# A nanobody against a bacterial alcohol dehydrogenase-like domain

The starting design was a 116-residue nanobody set against a bacterial alcohol dehydrogenase-like C-terminal domain-containing protein. All structures and outcomes here are computed predictions, with no experiment behind them. Numbering runs sequentially along each chain and follows no antibody scheme.

Target: MGQIHIMLAKKYGAKVIGADKVPFRLEKAMEFGADSVIDISREDLADAVSRLTDGGMADIVVVGPGDIKAMSQGISCAARAGKVLFFTPAGPDDILQLRPHDIYFRDINIITSYSCGPDDTKAALDLISEGSVDARRLITHRFPLEKTFEAFSLTAKAEDSLKVVVIF

Starting nanobody: EVQLVESGGGLVQAGGSLGLSCSASGLTFSEYSMGWYRQAPGKQREFVARISEEGKTDYADTVKGRFTISRDNAKNTVYLQMNSLKPEDTAVYYCSSLKIGQWRYWGQGTLVTVSS

Predicted complex (target, then binder):
Amino acid sequence: MGQIHIMLAKKYGAKVIGADKVPFRLEKAMEFGADSVIDISREDLADAVSRLTDGGMADIVVVGPGDIKAMSQGISCAARAGKVLFFTPAGPDDILQLRPHDIYFRDINIITSYSCGPDDTKAALDLISEGSVDARRLITHRFPLEKTFEAFSLTAKAEDSLKVVVIF
Amino acid sequence: EVQLVESGGGLVQAGGSLGLSCSASGLTFSEYSMGWYRQAPGKQREFVARISEEGKTDYADTVKGRFTISRDNAKNTVYLQMNSLKPEDTAVYYCSSLKIGQWRYWGQGTLVTVSS
């Protein structure tokens, strides 16, 4: 699952940071093209992202697990005007506490995988015609991320590559 | 400044063998995991092999049994021995280094062409 997110981010020329507390998954993140990996059992994720990005933080944060802690960590890693994408639902009784003041003044966008639209469906059909075996999984995980990259491409300056964090 | 410099690329016939090397400077080599990646024209860069700081190896399924990664910490060098080469192994081969918590470094690449 995080494999697809890393590979897609790299296709768009992003700098990718993979984050996990399981060493095996960090190794896999590197294989799939991550430019850096963070062991979140050993250091705070937001601090590590700040260090790697010289305080700029992540333009896009992909939260793979449906875990409230991971979601909170992901929000803390976002740059101003950043996008935080949730790809796995939390439990129906789970509560994510947010400070609306912080979200507002940092201009953070929180996006779920249910954000797929008709244009995303057309792009998925094109990928299927190219022979992708996992097109259904690509639809649910790829198209919110692709749409986010396209939006950033329209507004971002060419001086820096996008910074993407993928939390497993 | 960290530099990774690949060498050993060239033209080889299918079934043949070729050895690649990558010299590292500007880093404490023994602290880094080292890897080889390749990129064929029009395709994404893909993983080939990795060797950890402690010498643990891992390989892509497409090369397992044919390629061998090794490292020499005294020479700051990682190697890729490629045997039983196939035309589909044709690519630019890149050396990479990674330490957890730091940005990855890449070499400039060396071209391997396998003719039928």

The nanobody's CDR3 lay along a target strand, with G101 and Q102 hydrogen-bonding through their backbones to target V37 and S36. L98 rested on target M30, and I100 on target V37. W103 covered target K15, I17, D35, S36 and L52, while R104 bonded to the backbone of target M30, A34 and D35.

The framework and CDR2 faced a target helix. Nanobody Y37 bonded to the backbone of target M30, and F47 lay against target E31. R50 and K56 formed salt bridges with target E27, while D58 sat near the like-charged target E31.

Each variant was compared with the working design, the best up to that point. All mutations are in the nanobody.

## L98M

L98 in CDR3 touched target M30. Methionine here was predicted to be beneficial, and the variant became the working design. M98 kept that contact and also reached target D35 and S36, probably because its longer, flexible side chain fitted the space between helix and strand.

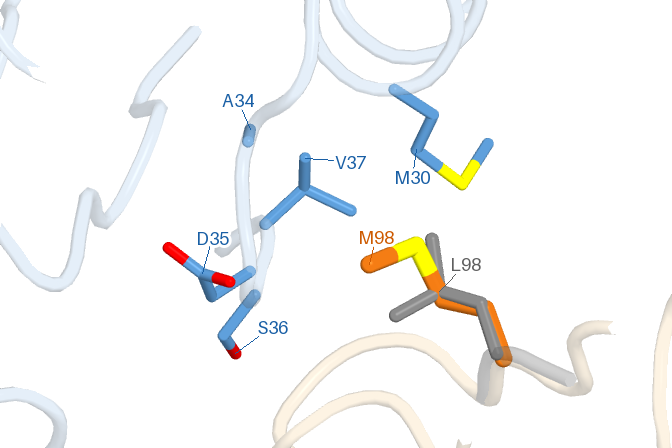
L98M near target M30, D35 and S36, with the old side chain gray, the new one orange and target residues blue. These views use one predicted model apiece and draw its polar contacts as dashes; the text counts only contacts that most of the models share.

## K56E, M98F, I100F and R104A

K56 no longer had a consistent partner, M98 touched target M30, D35 and S36, and I100 touched target V37. R104 bonded to the target backbone at M30, A34 and D35. The modelled interaction got weaker. E56 found no partner, F98 met target M30 and V37, and F100 spread onto target P23, L26 and D39. A104 kept only the backbone bond to D35. Losing arginine's other bonds may have outweighed the added packing, though the mutations cannot be separated.

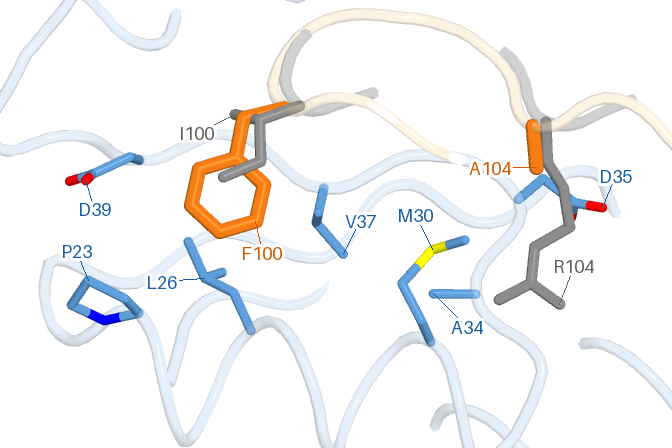
I100F and R104A with target P23, L26, M30, A34, V37 and D39.

## G101R and Q102S

G101 bonded through its backbone to target V37 and R51, as Q102 did to target S36. The pair was expected to hurt, although those bonds survived. R101 gained a salt bridge to target E43 and contact with I38, but also pressed against the positive target R51. Crowding or repulsion there may have cancelled the gain, and S102 may share the cost.

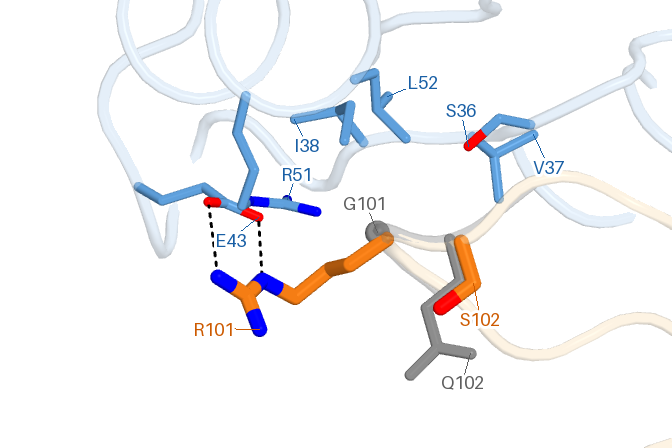
G101R and Q102S beside target S36, V37, I38, E43 and R51.

## R104Y

The R104 side chain donated hydrogen bonds to the backbone of target M30 and A34, where the helix gives way to a loop. Tyrosine was predicted to be strongly deleterious. It lay against target M30, A34, D35 and S36 and retained the backbone bond to D35, but the side-chain bonds were gone. Exposed carbonyls at a helix end suit a positive hydrogen-bond donor, a role the ring probably could not fill.

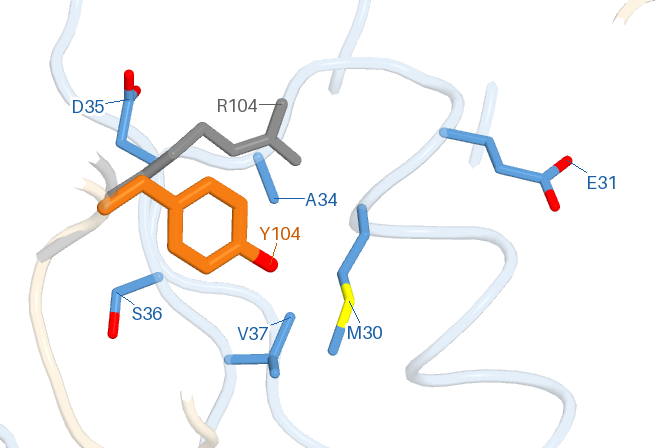
R104Y with target M30, A34, D35 and S36.

## M98E, I100F, G101N and R104G

These CDR3 residues spanned target M30, the A34–D35 loop and the strand through V37. Replacing them together was predicted to destabilize the complex severely, and the nanobody could not be placed reliably. Loss of arginine and a new negative charge near an acidic surface are plausible causes, but neither was isolated.

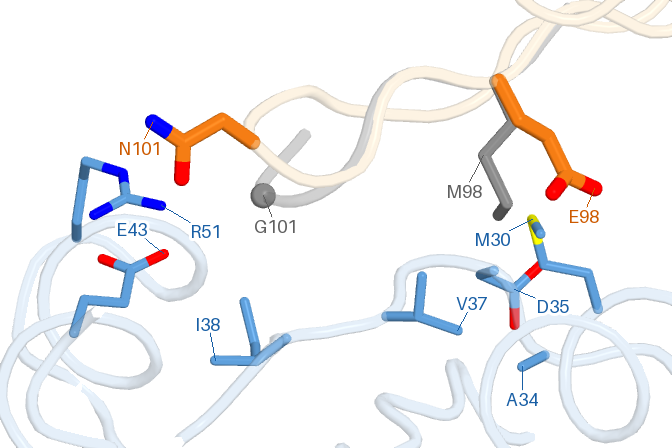
G101N and M98E laid onto the earlier design's pose, near target M30, D35, V37, E43 and R51.

## R50N and M98K

R50 in CDR2 formed salt bridges with target E27 and E31, and M98 touched target M30, D35 and S36. The predicted effect was strongly negative. N50 made no lasting contact, and K98 touched only M30. The variant lost charge pairing with the helix and put a charge beside a hydrophobic residue, and either could have been costly.

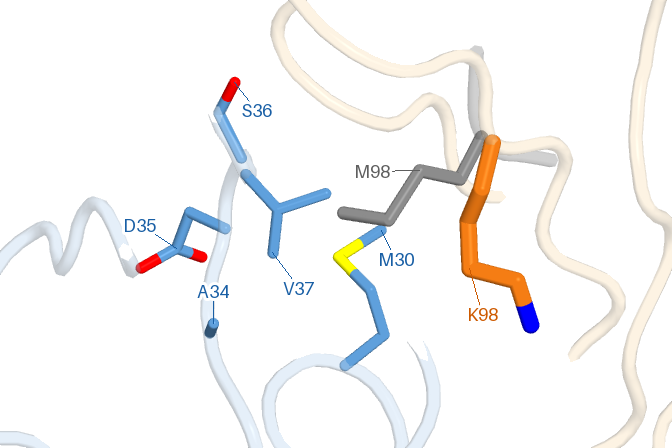
M98K beside target M30, D35 and S36.

## R104I

Isoleucine replaced the arginine that bonded to the backbone of target M30 and A34. The modelled interaction became much weaker. I104 touched target M30 and D35 and kept the backbone bond to D35, but its side chain cannot hydrogen-bond. Nanobody Y37 also lost its bond to M30, while I100 gained contact with target I38 and D39. As with tyrosine, packing apparently could not replace arginine's polar contacts.

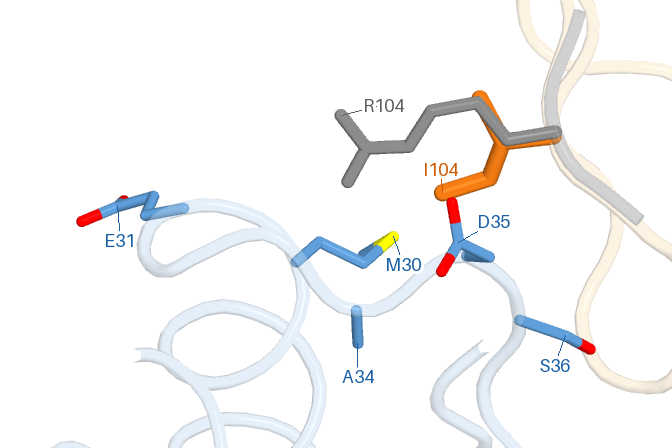
R104I with target M30, A34 and D35.

## R50N, G101Y, Q102T and W103L

R50 paired with the target's helix glutamates, and G101 and Q102 followed its strand. W103 covered the patch from target K15 to L52, reached K163 and bonded to the L52 backbone. This set was expected to hurt badly, and it yielded no dependable binding arrangement. Disturbing the helix and strand contacts at once may have left too little to orient the nanobody.

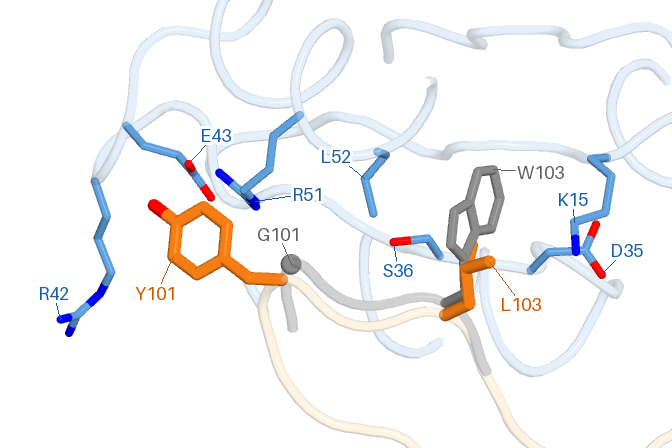
W103L and G101Y laid onto the earlier design's pose, near target K15, D35, E43, R51 and L52.

## I100V

I100 rested on target V37. Shortening it to valine was predicted to be neutral, and the working design stayed unchanged. V100 touched target V37 and I38, suggesting that either branched hydrophobic side chain suits this part of the strand.

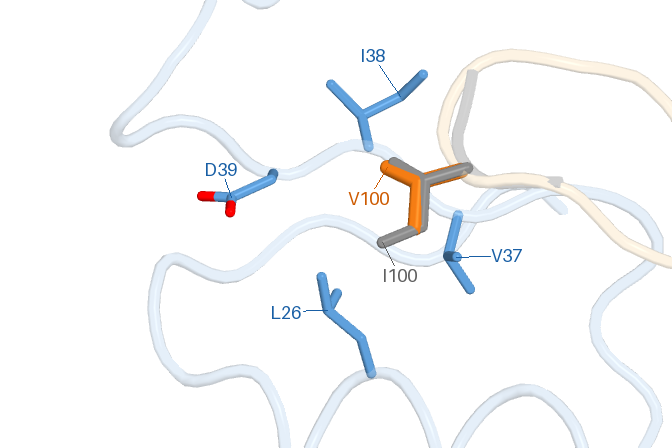
I100V against target V37 and I38.

## R50Y, K56N, I100Y and W103T

R50 paired with target E27 and E31, K56 had no regular contact, I100 met target V37, and W103 covered the patch around target I17 and L52. The combination was predicted to be highly deleterious. Its position on the target was uncertain, possibly because the salt bridges and the broad tryptophan surface were removed together.

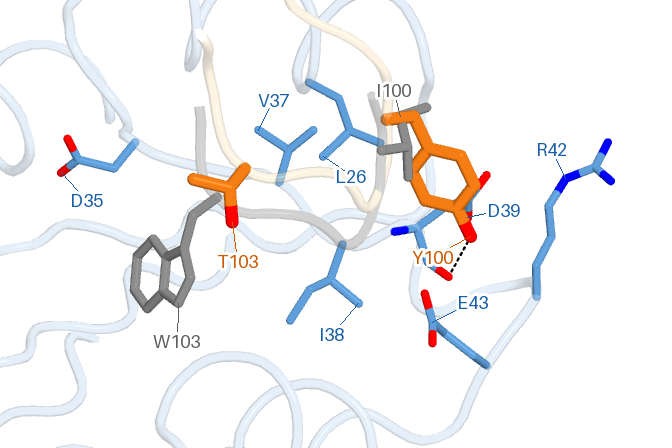
W103T and I100Y with target L26, D35, V37, I38 and D39.

## M98Y and Q102E

M98 touched target M30, D35 and S36, while the Q102 backbone bonded to target S36. The modelled interaction got stronger, and both mutations entered the working design. Y98 touched only M30, and E102 kept the same backbone bond. These contacts do not explain the gain, and neither mutation can be credited alone.

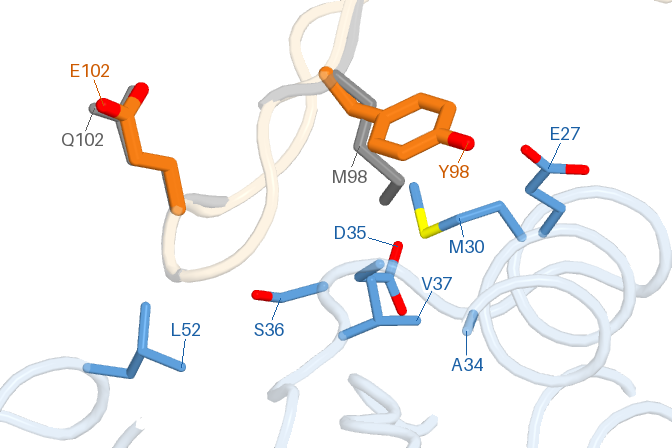
M98Y and Q102E near target M30, D35, S36 and V37.

## G101N

The G101 backbone bonded to target V37 and R51. Asparagine was predicted to destabilize the complex. It preserved the V37 bond and added one to target E43, but lost the bond to R51. Together with the arginine variant, this suggests that reaching E43 may not compensate for a larger side chain here.

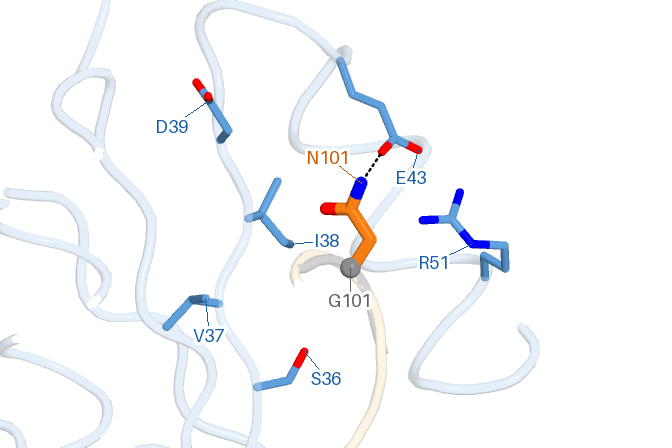
G101N beside target V37, E43 and R51.

## R50Y

R50, which formed salt bridges with target E27 and E31, was now replaced on its own. The predicted effect was large and negative. Y50 still leaned against E27 but offered no countercharge, which suggests that the value of this position was mainly electrostatic.

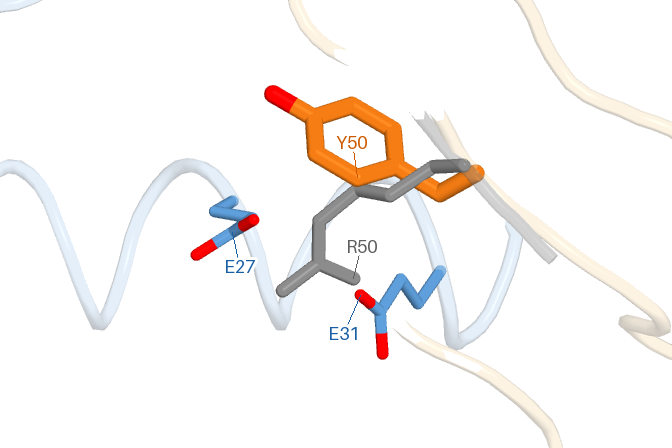
R50Y facing target E27 and E31.

## R50E, D58A, Y98I and G101W

R50 paired with target E27 and E31, while D58 paired with target K28 and lay near E31. Y98 touched target M30, and G101 bonded to target V37 and R51. The modelled interaction got far weaker, and no trustworthy placement emerged. A glutamate facing the acidic helix is a likely contributor, as is the bulky tryptophan beside the strand.

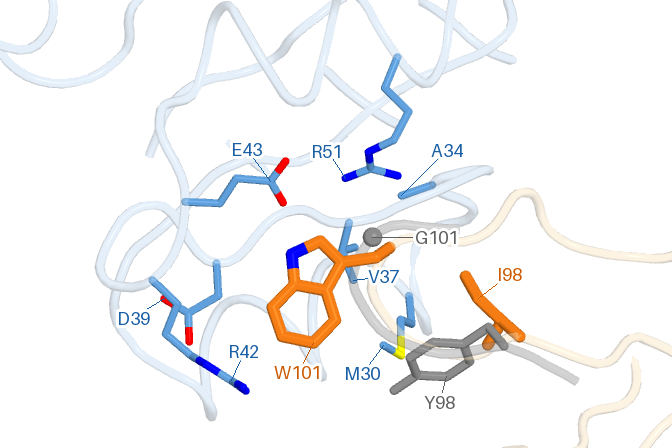
G101W and Y98I with target M30, V37, E43 and R51.

## Y98R

Y98 lay against target M30. Arginine was expected to hurt substantially, even though it kept that contact and added a salt bridge to target E27. The contacts alone do not account for this. Partly burying a charge beside M30 may be costly, which would also fit the variants carrying lysine or glutamate here.

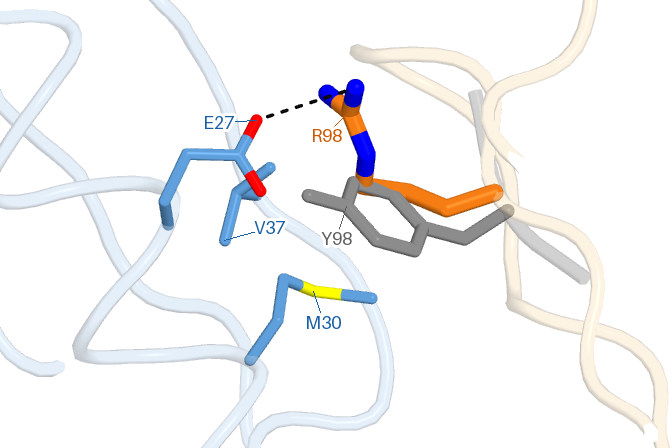
Y98R near target E27, M30 and V37.

## D58V and W103F

D58 paired with target K28 and sat close to E31. W103 covered target K15, I17, D35, S36 and L52 and bonded to the L52 backbone. The pair was predicted to be deleterious. V58 only grazed E31, while F103 covered the same patch but lacked the indole NH for the hydrogen bond. Either lost polar contact could explain the decline, which came despite a new bond from nanobody Q44 to the backbone of target M7.

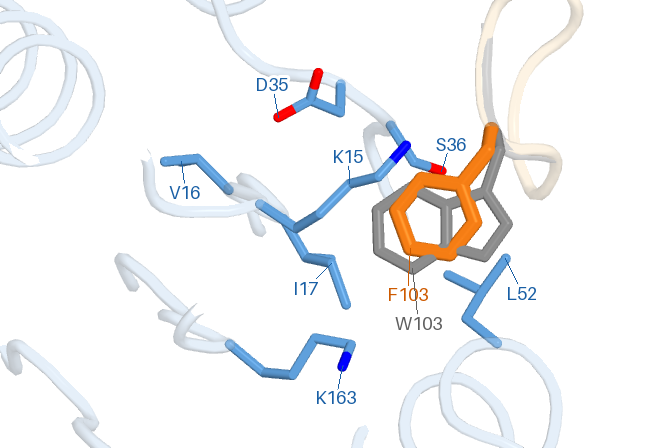
W103F against target K15, I17, D35, S36 and L52.

## S33T, S52T, D58K and G101S

Nanobody S33 in CDR1 and S52 in CDR2 had no persistent target contacts. D58 lay between target K28 and E31, and G101 bonded to target V37 and R51. The set was predicted to stabilize the complex and became the working design.

Neither threonine engaged the target. K58 formed a salt bridge with target E31, though it now sat near the like-charged K28. S101 kept glycine's backbone bonds and added a hydrogen bond to target E43. Elsewhere, Q44 bonded to the backbone of target M7, and I100 reached target D39. The charge reversal and the small polar side chain are plausible contributors, but neither was tested alone.

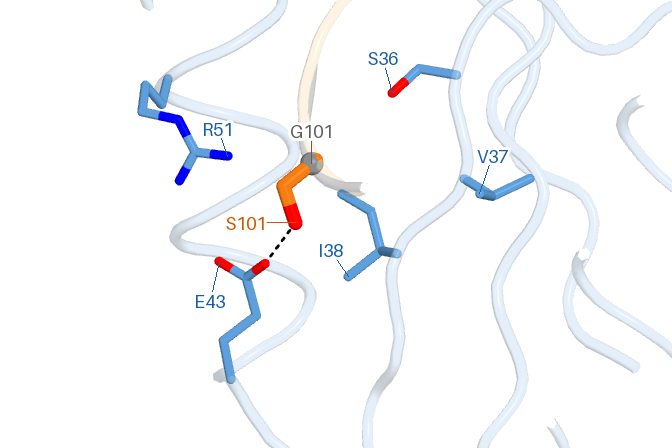
G101S beside target V37, E43 and R51.

## The resulting design

That variant was the best overall, with a confidently modelled interface and a predicted interaction much stronger than at the start. It carried S33T, S52T, D58K, L98Y (by way of methionine), G101S and Q102E.

Final nanobody: EVQLVESGGGLVQAGGSLGLSCSASGLTFSEYTMGWYRQAPGKQREFVARITEEGKTKYADTVKGRFTISRDNAKNTVYLQMNSLKPEDTAVYYCSSYKISEWRYWGQGTLVTVSS

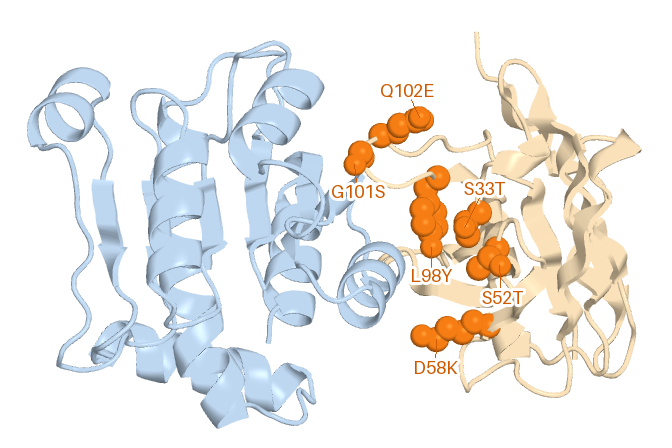
The whole final complex, with the target pale blue, the nanobody pale orange and side chains that differ from the start as orange spheres.

## What this target wants from a binder

The predictions favored a CDR3 that paired its backbone with the target's D35–V37 stretch, supported by nanobody Y37 and F47 against the helix. The clearest requirements were R104, bonding to the backbone of target M30 and A34, and R50, facing the acidic E27 and E31. Every variant replacing either arginine was predicted to be worse.

Nanobody position 98 favored methionine or tyrosine against target M30, and position 100 accepted isoleucine or valine against target V37. Position 101 did best with glycine or serine. Tryptophan at 103, which both covered a broad patch and bonded to target L52, appeared worth keeping, although it was never changed alone. K58, S101 and E102 were supported only in combination with other mutations.

The predictions argued against charge at 98, large side chains at 101, and trading arginine's polar contacts for packing. An added salt bridge or hydrogen bond did not by itself ensure a stronger modelled interaction.